# Reshaping a minibinder against ORF19

The target is ORF19 from Nitrosopumilaceae spindle-shaped virus.

Target sequence: MAKRGLDIMSLIVHLLNQISQYEVGNIDKLPTVKEYKKLFNSLDFDEIDNFLRGCESHISSVQKTEHLVESQKKDICHNVLVLYKMAKPIATKKMKSRLMGDLKQ

Starting binder sequence: MKESKKESKKEDKKELIDELEKLIYAIEDWNKLKEKMLNVFEKELGKKGGKPSGKDDPKDRTKRRIEQLKQQIKESKKKIKEIEKIIEELEK

The two are predicted to dock like this:
Amino acid sequence: MAKRGLDIMSLIVHLLNQISQYEVGNIDKLPTVKEYKKLFNSLDFDEIDNFLRGCESHISSVQKTEHLVESQKKDICHNVLVLYKMAKPIATKKMKSRLMGDLKQ
Amino acid sequence: MKESKKESKKEDKKELIDELEKLIYAIEDWNKLKEKMLNVFEKELGKKGGKPSGKDDPKDRTKRRIEQLKQQIKESKKKIKEIEKIIEELEK
């Protein structure tokens, strides 16, 4: 899989769909926490920041979707928050590394 | 059975509001970290002083990073306000 050719919003939707498919029993397992962290670590700072901001935008879009009932909106919001909370510590580490690199220059 | 389903829908609305509030807190926390990094960049820019010396000046990269952080924070604050409005509509 070519990471640089992957649209970040497409990645968000893919991960959410994977969680949804697991929840309804269509797949047997989800990636482990370690596998999610490996994925997020493979993103550079701009990409993982775009991931976090894409999650924010996706929540807004979902909440404005009139065809979804509130239980569906709640489930999507929860899953987005799970992904957000997993990515945020890694994004923090990458931001600090960028800052340290910039200051050395 | 019907009554149980109606109570489940009301509980789902309450749970949705709770999840949206947790998201706001997470975004605010991320913005606070960006603000801390912004302050560090601005202080380091002031310490180095002097004039820009050329087109690949490290101070110009730092200024661009500062502006990027400011814009990202502004956009996320705007998103928080949108989510807060959604919560208000749900609470009607």

Every structure and every effect on binding here is a computational prediction, not a measurement.

## The middle and far end of the first helix

Round 1 makes Ala26Asn in the binder's first helix, where alanine rests against the target's Tyr84. The mutation renders the binder more potent in the prediction. Asn26 keeps that contact, reaches target Leu81 and Lys85, and hydrogen-bonds to Lys88, so it probably helps by filling space and offering the lysine a polar partner. This design becomes the current lead.

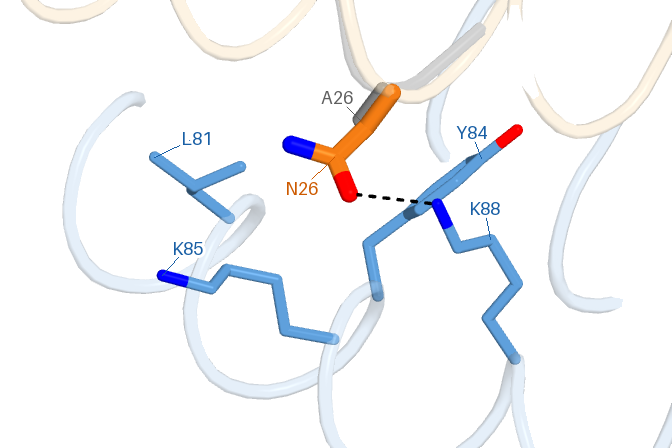
Ala26Asn, with the old side chain in gray, the new one in orange, and target Leu81, Tyr84, Lys85 and Lys88 in blue. Here and below, any dashes link polar atoms that lie close in one sampled model; only those that persist from model to model count as bonds in the text.

Round 2 pairs Phe41Tyr, beside target Leu99, Asp102 and Leu103, with Gln72Ala, on the second helix against target Arg53. The variant gains predicted affinity and takes over as the current lead. Tyr41 lets go of Leu103 but stays on Leu99 and hydrogen-bonds to Asp102, while Ala72 still meets Arg53. Binder Arg61 also gains a salt bridge to Asp102. Tyrosine plausibly suits this boundary between greasy and acidic surface, though either mutation could be responsible.

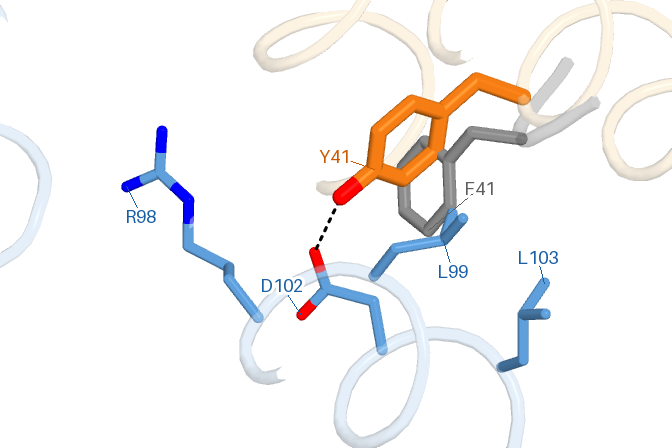
Phe41Tyr beside target Arg98, Leu99, Asp102 and Leu103.

## Charged and nonpolar contacts along the helices

Round 3 combines Asp29Met with Gln68Leu. The aspartate forms a salt bridge with target Lys88, and the glutamine grazes target Arg98. The computed verdict is essentially unchanged binding, so the current lead stays. Met29 only brushes Lys88 and Leu68 has no lasting partner, suggesting that the bridge is dispensable.

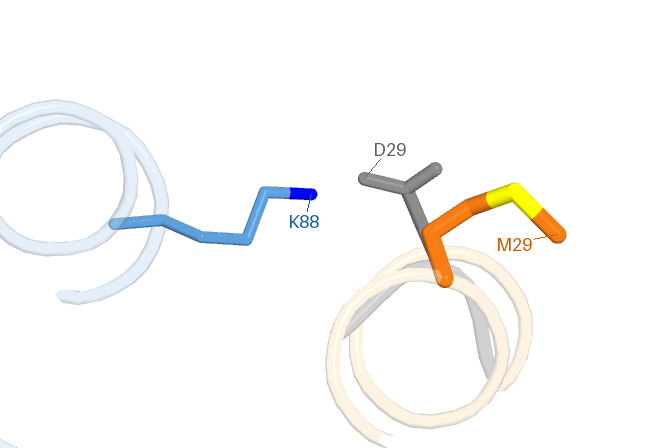
Asp29Met beside target Lys88.

Round 4 tries Leu20Met, against target Gln63, and Leu90Ala, at the fringe of target Glu70. The pair leaves the binder's predicted potency about the same and is dropped. Met20 keeps the Gln63 contact and Ala90 loses touch with the target, so little seems to be exchanged.

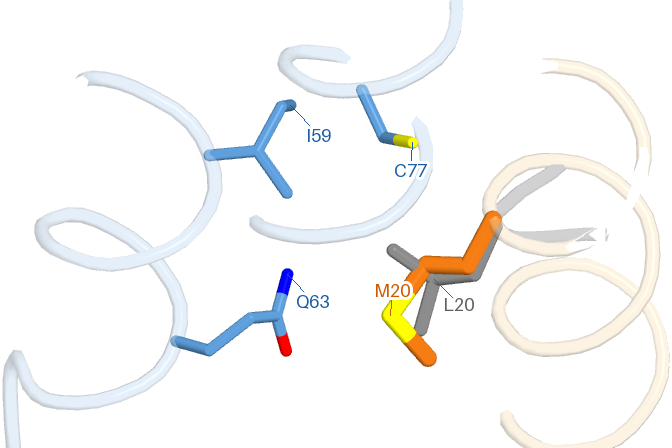
Leu20Met near target Ile59, Gln63 and Cys77.

Round 5 brings Leu33Val, Gly50Ser and Ser76Asp. Leu33 touches target Thr92 and Met95, Gly50 sits in a loop without a steady partner, and Ser76 hydrogen-bonds to target Glu56. Predicted affinity is on par with the current lead, which stands. Val33 loses Met95, Asp76 puts a negative charge near Glu56, and the binder's polar links to target Asp49 disappear. The contacts do not explain why this is tolerated.

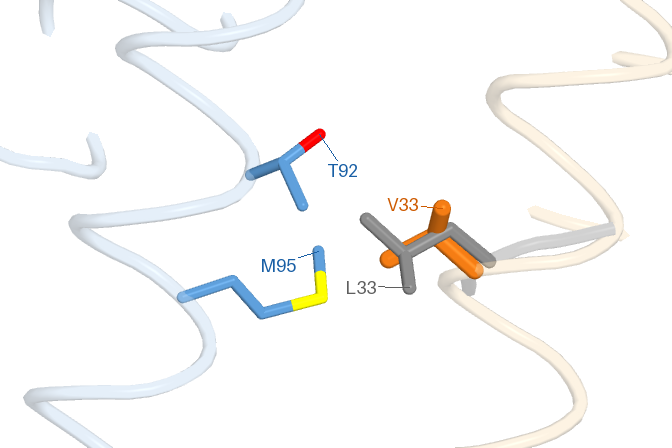
Leu33Val beside target Thr92 and Met95.

Round 6 reverses a charge with Lys22Glu, where the lysine leans on target Leu81. The modelled verdict is no real change in binding, and Lys22 stays. Glu22 retains Leu81 and adds a salt bridge to target Lys85, perhaps gaining little because water competes for both charges.

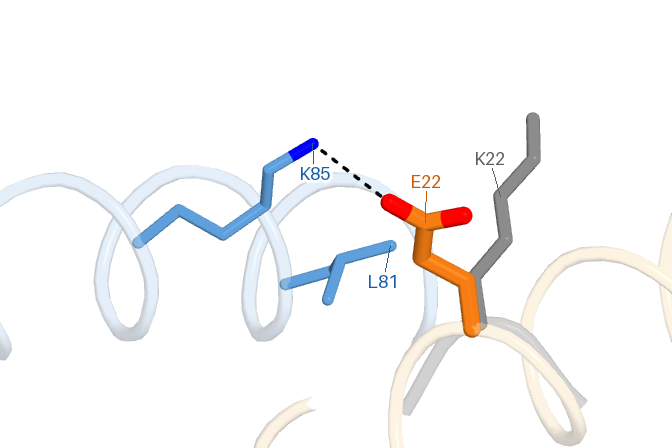
Lys22Glu beside target Leu81 and Lys85.

Round 7 makes Asn26Glu, at the hydrogen bond to target Lys88, plus Pro58Arg and Arg61Lys. Both Pro58 and Arg61 touch target Gln105, and Arg61 pairs with target Asp102. These render the binder neither more nor less potent in the model, and none is kept. Glu26 forms a salt bridge with Lys88, Arg58 hydrogen-bonds to the Gln105 backbone, and Lys61 preserves the Asp102 bridge. One workable polar arrangement seems to replace another.

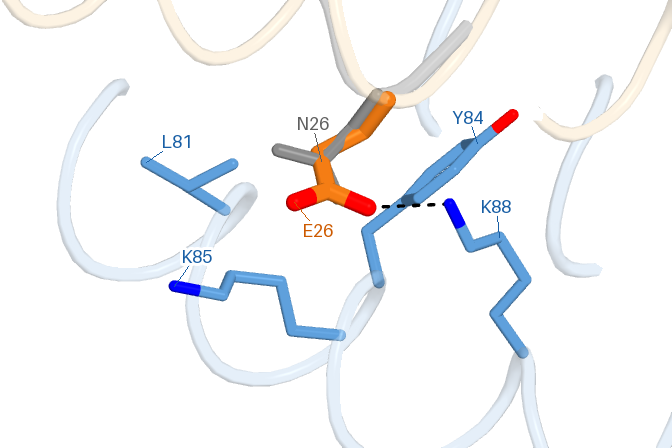
Asn26Glu among target Leu81, Tyr84, Lys85 and Lys88.

Round 8 swaps acids: Asp29Glu at the bridge to target Lys88, and Glu44Asp against target Leu103. The variant roughly matches the current lead in predicted affinity and is set aside. Both contacts survive, so exact length appears unimportant here.

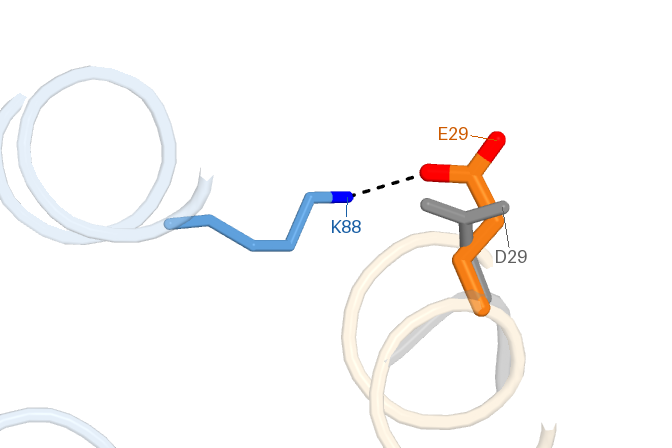
Asp29Glu beside target Lys88.

## The first helix's binding face

Round 9 combines Leu16Glu, Trp30Leu and Arg65Gln. Leu16 lies against target Lys73, Lys74 and Cys77. Trp30 nestles among target Phe45, Leu52, Lys88, Ala91, Thr92 and Met95 and hydrogen-bonds to Asp49. Arg65 touches target Arg98 and pairs with Asp102.

The predicted verdict is reduced binding, so the current lead holds. Glu16 hydrogen-bonds to target Gln63 but leaves Lys73 and Cys77, and nearby binder residues 12, 13 and 15 lose contacts too. Leu30 retains only Lys88 and Met95, and Gln65 gives up the salt bridge. Lost nonpolar packing and lost charge pairing could both contribute, and this round cannot separate them.

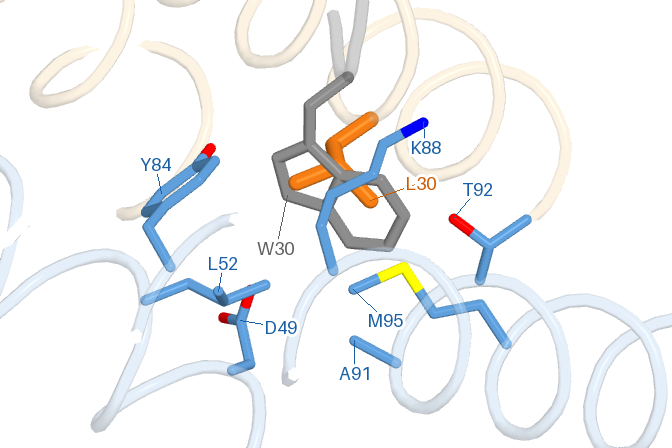
Trp30Leu among target residues including Asp49, Leu52, Lys88 and Met95.

Round 10 introduces Glu19Ile, Met37Val and Lys79Asn. Glu19 hydrogen-bonds to target His78, Met37 covers target Met95 and Leu99, and Lys79 lies along target Glu56 and Ser57. Together they are predicted to render the binder more potent, and all three enter the current lead.

Ile19 settles against target Cys77, His78 and Leu81, while binder Leu20 and Leu23 gain contacts nearby. Val37 and Asn79 keep their predecessors' partners, and Asn79 adds a hydrogen bond to Glu56. A likely reading is that the Cys77 and Leu81 patch prefers hydrocarbon to an acid, but the three mutations share the credit.

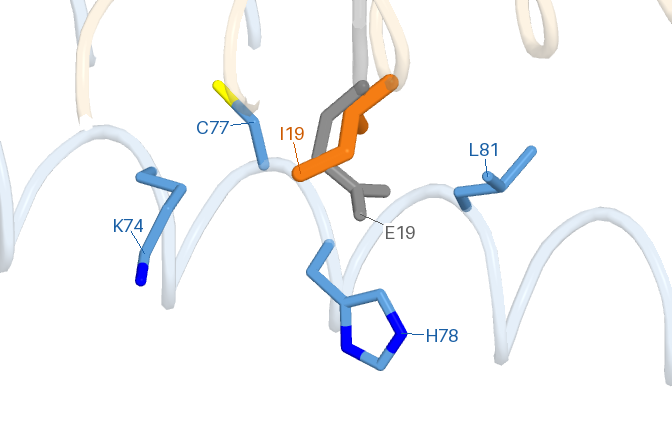
Glu19Ile beside target Lys74, Cys77, His78 and Leu81.

Round 11 shortens the side chain on target Leu81 with Lys22Ser. Predicted affinity stays level, and the mutation is not adopted. Serine still touches Leu81, as lysine and glutamate do, which suggests that this contact needs no particular charge or length.

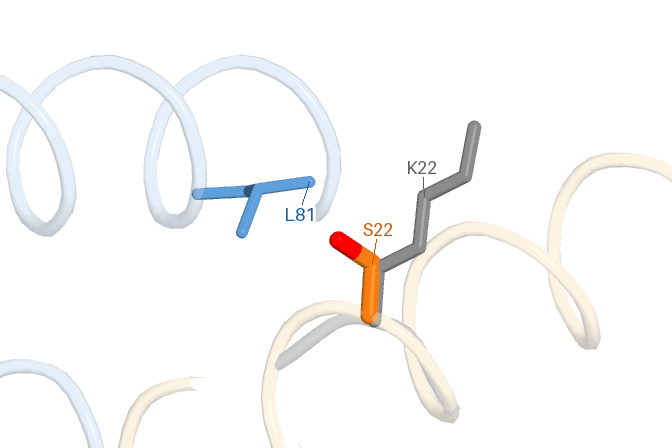
Lys22Ser beside target Leu81.

Round 12 revisits Trp30Leu, in the pocket around target Leu52 and Met95, alongside Pro58Arg at target Gln105. The computed verdict is about equal binding, and neither is kept. Arg58 stays on Gln105, while Leu30 merely skims the pocket. The contacts do not explain why so much packing can go, but the result shifts suspicion for round 9 toward Leu16Glu, Arg65Gln or the combination.

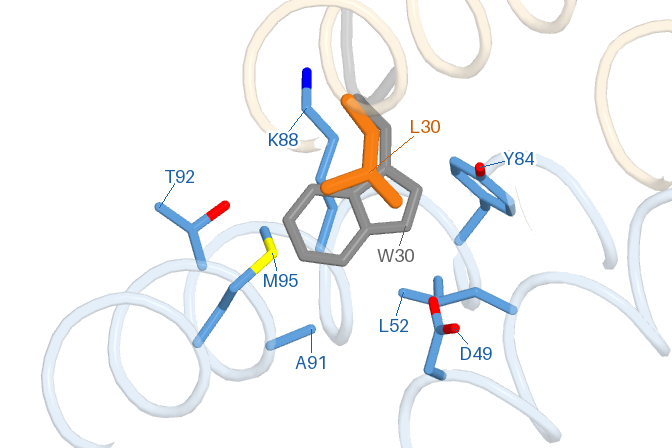
Trp30Leu with target residues including Leu52, Tyr84, Thr92 and Met95.

Round 13 joins Trp30Leu in that pocket with Asp12Tyr and Lys85Arg. Asp12 touches target Ser71 and bridges to Lys74, while the binder's own Lys85 has no steady target partner. The trio leaves modelled potency much as it was and is discarded. Tyr12 trades the bridge for packing against Lys74, Arg85 stays disengaged, and Leu30 again sits loosely. The tryptophan seems more replaceable than its contacts imply.

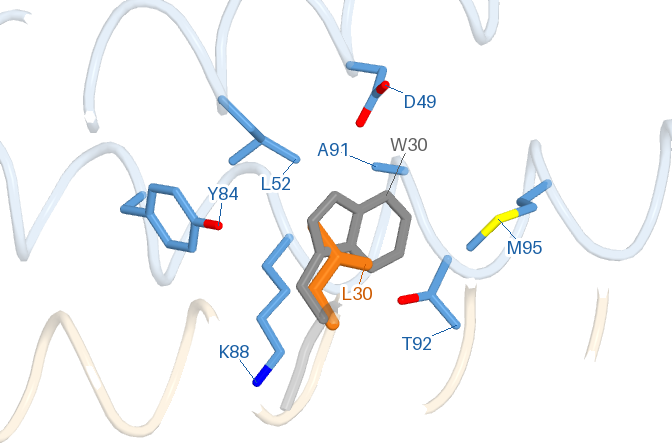
Trp30Leu facing target residues including Asp49, Lys88, Ala91 and Met95.

## The ends and flanks of the interface

Round 14 tries Lys13Asn, against target Glu70, with Pro58Arg, against target Gln105. The variant ties in predicted affinity, leaving the current lead in place. Asn13 hardly reaches Glu70, and Arg58 hydrogen-bonds to the backbone of target Leu103 and Gln105. Bonds at a chain end may be worth little because such ends tend to move.

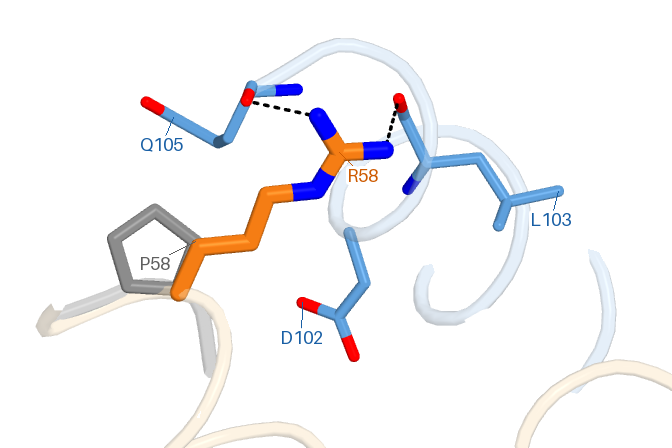
Pro58Arg near target Asp102, Leu103 and Gln105.

Round 15 groups Lys2Pro, away from the interface, with Pro58Arg at target Gln105 and Ile83His at target Ile59. The predicted verdict is little change in binding, and none carries forward. His83 keeps Ile59 and hydrogen-bonds to the backbone of target Glu56, while Arg58 bonds to that of target Leu103. Binder Leu20 and Ile86 lose some packing, possibly offsetting any benefit.

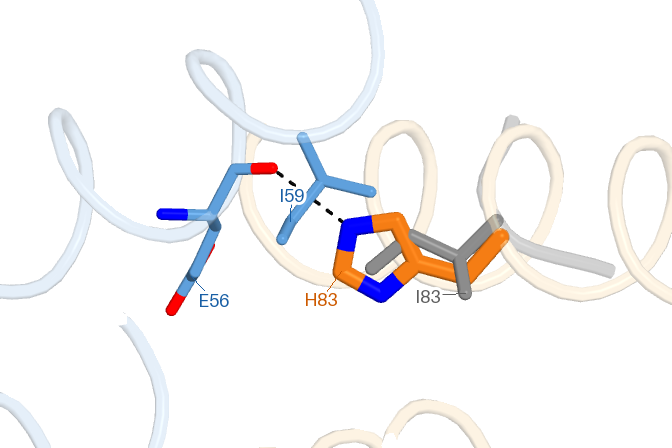
Ile83His beside target Glu56 and Ile59.

Round 16 makes Asp12Tyr by target Ser71 and Lys74, Leu16Thr on target Lys74 and Cys77, and Pro58Arg at target Gln105. They are expected to render the binder about equally potent, so the current lead remains. Tyr12 extends to target Glu70, while Thr16 and Arg58 make only glancing contact. Either tyrosine compensates, or position 16 tolerates a small neutral residue.

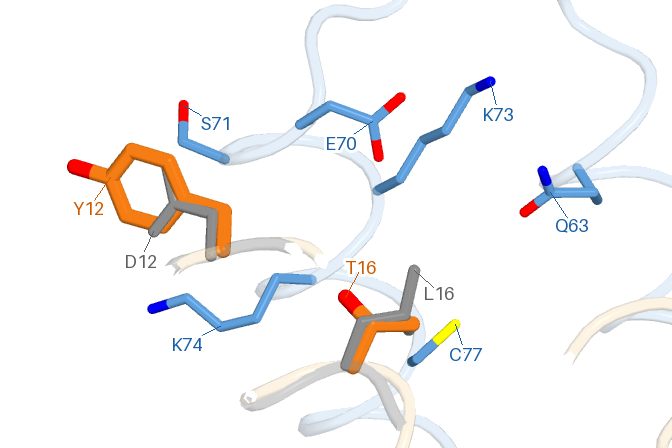
Asp12Tyr and Leu16Thr near target Glu70, Ser71, Lys74 and Cys77.

Round 17 pairs Lys22Glu, on target Leu81, with Lys32Ala, which replaces a lysine lacking stable target contact. Predicted affinity is near parity, and both are left out. The salt bridge from Glu22 to target Lys85 returns, again with no apparent benefit.

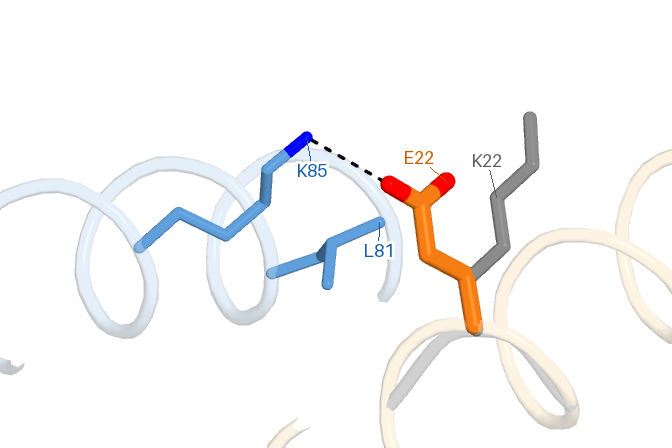
Lys22Glu next to target Leu81 and Lys85.

## What ORF19 wants from a binder

The best design comes from round 10 and carries Glu19Ile, Ala26Asn, Met37Val, Phe41Tyr, Gln72Ala and Lys79Asn. Its predicted binding is far better than the starting binder's, and its interface is modelled with confidence.

Final sequence: MKESKKESKKEDKKELIDILEKLIYNIEDWNKLKEKVLNVYEKELGKKGGKPSGKDDPKDRTKRRIEQLKQAIKESKKNIKEIEKIIEELEK

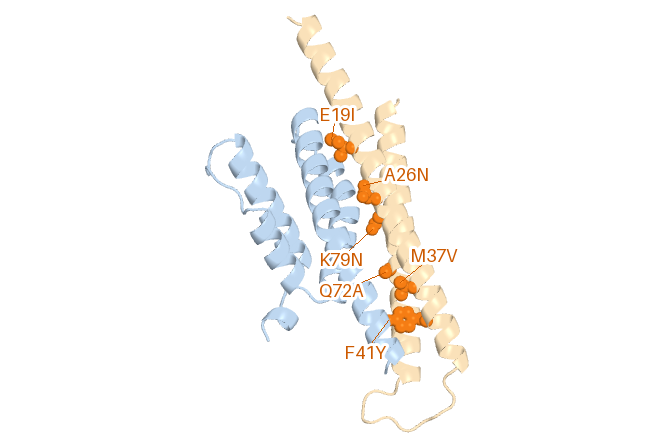
The final complex, with the target in pale blue, the binder in pale orange and the mutated side chains as orange spheres.

The predictions favor a long nonpolar stripe on the binder's first helix. Leu16, Ile19, Leu20 and Leu23 cover the region around target Ile59, Cys77 and Leu81, while Trp30, Leu33, Val37 and Val40 follow target Met95 and Leu99. Smaller nonpolar residues are tolerated at positions 30 and 33.

They also favor neutral hydrogen-bonding side chains facing the target's charges: Asn26 at Lys88, Tyr41 at Asp102 and Asn79 at Glu56. Only Asn26 shows its predicted benefit in isolation, and glutamate appears able to stand in for it. Binder Arg61 and Arg65 supply positive charge around target Asp102.

Extra polar links from binder positions 22 and 58 bring no predicted gain. What the predictions disfavor is putting an acid at position 16 while also shrinking Trp30 and removing the charge at 65.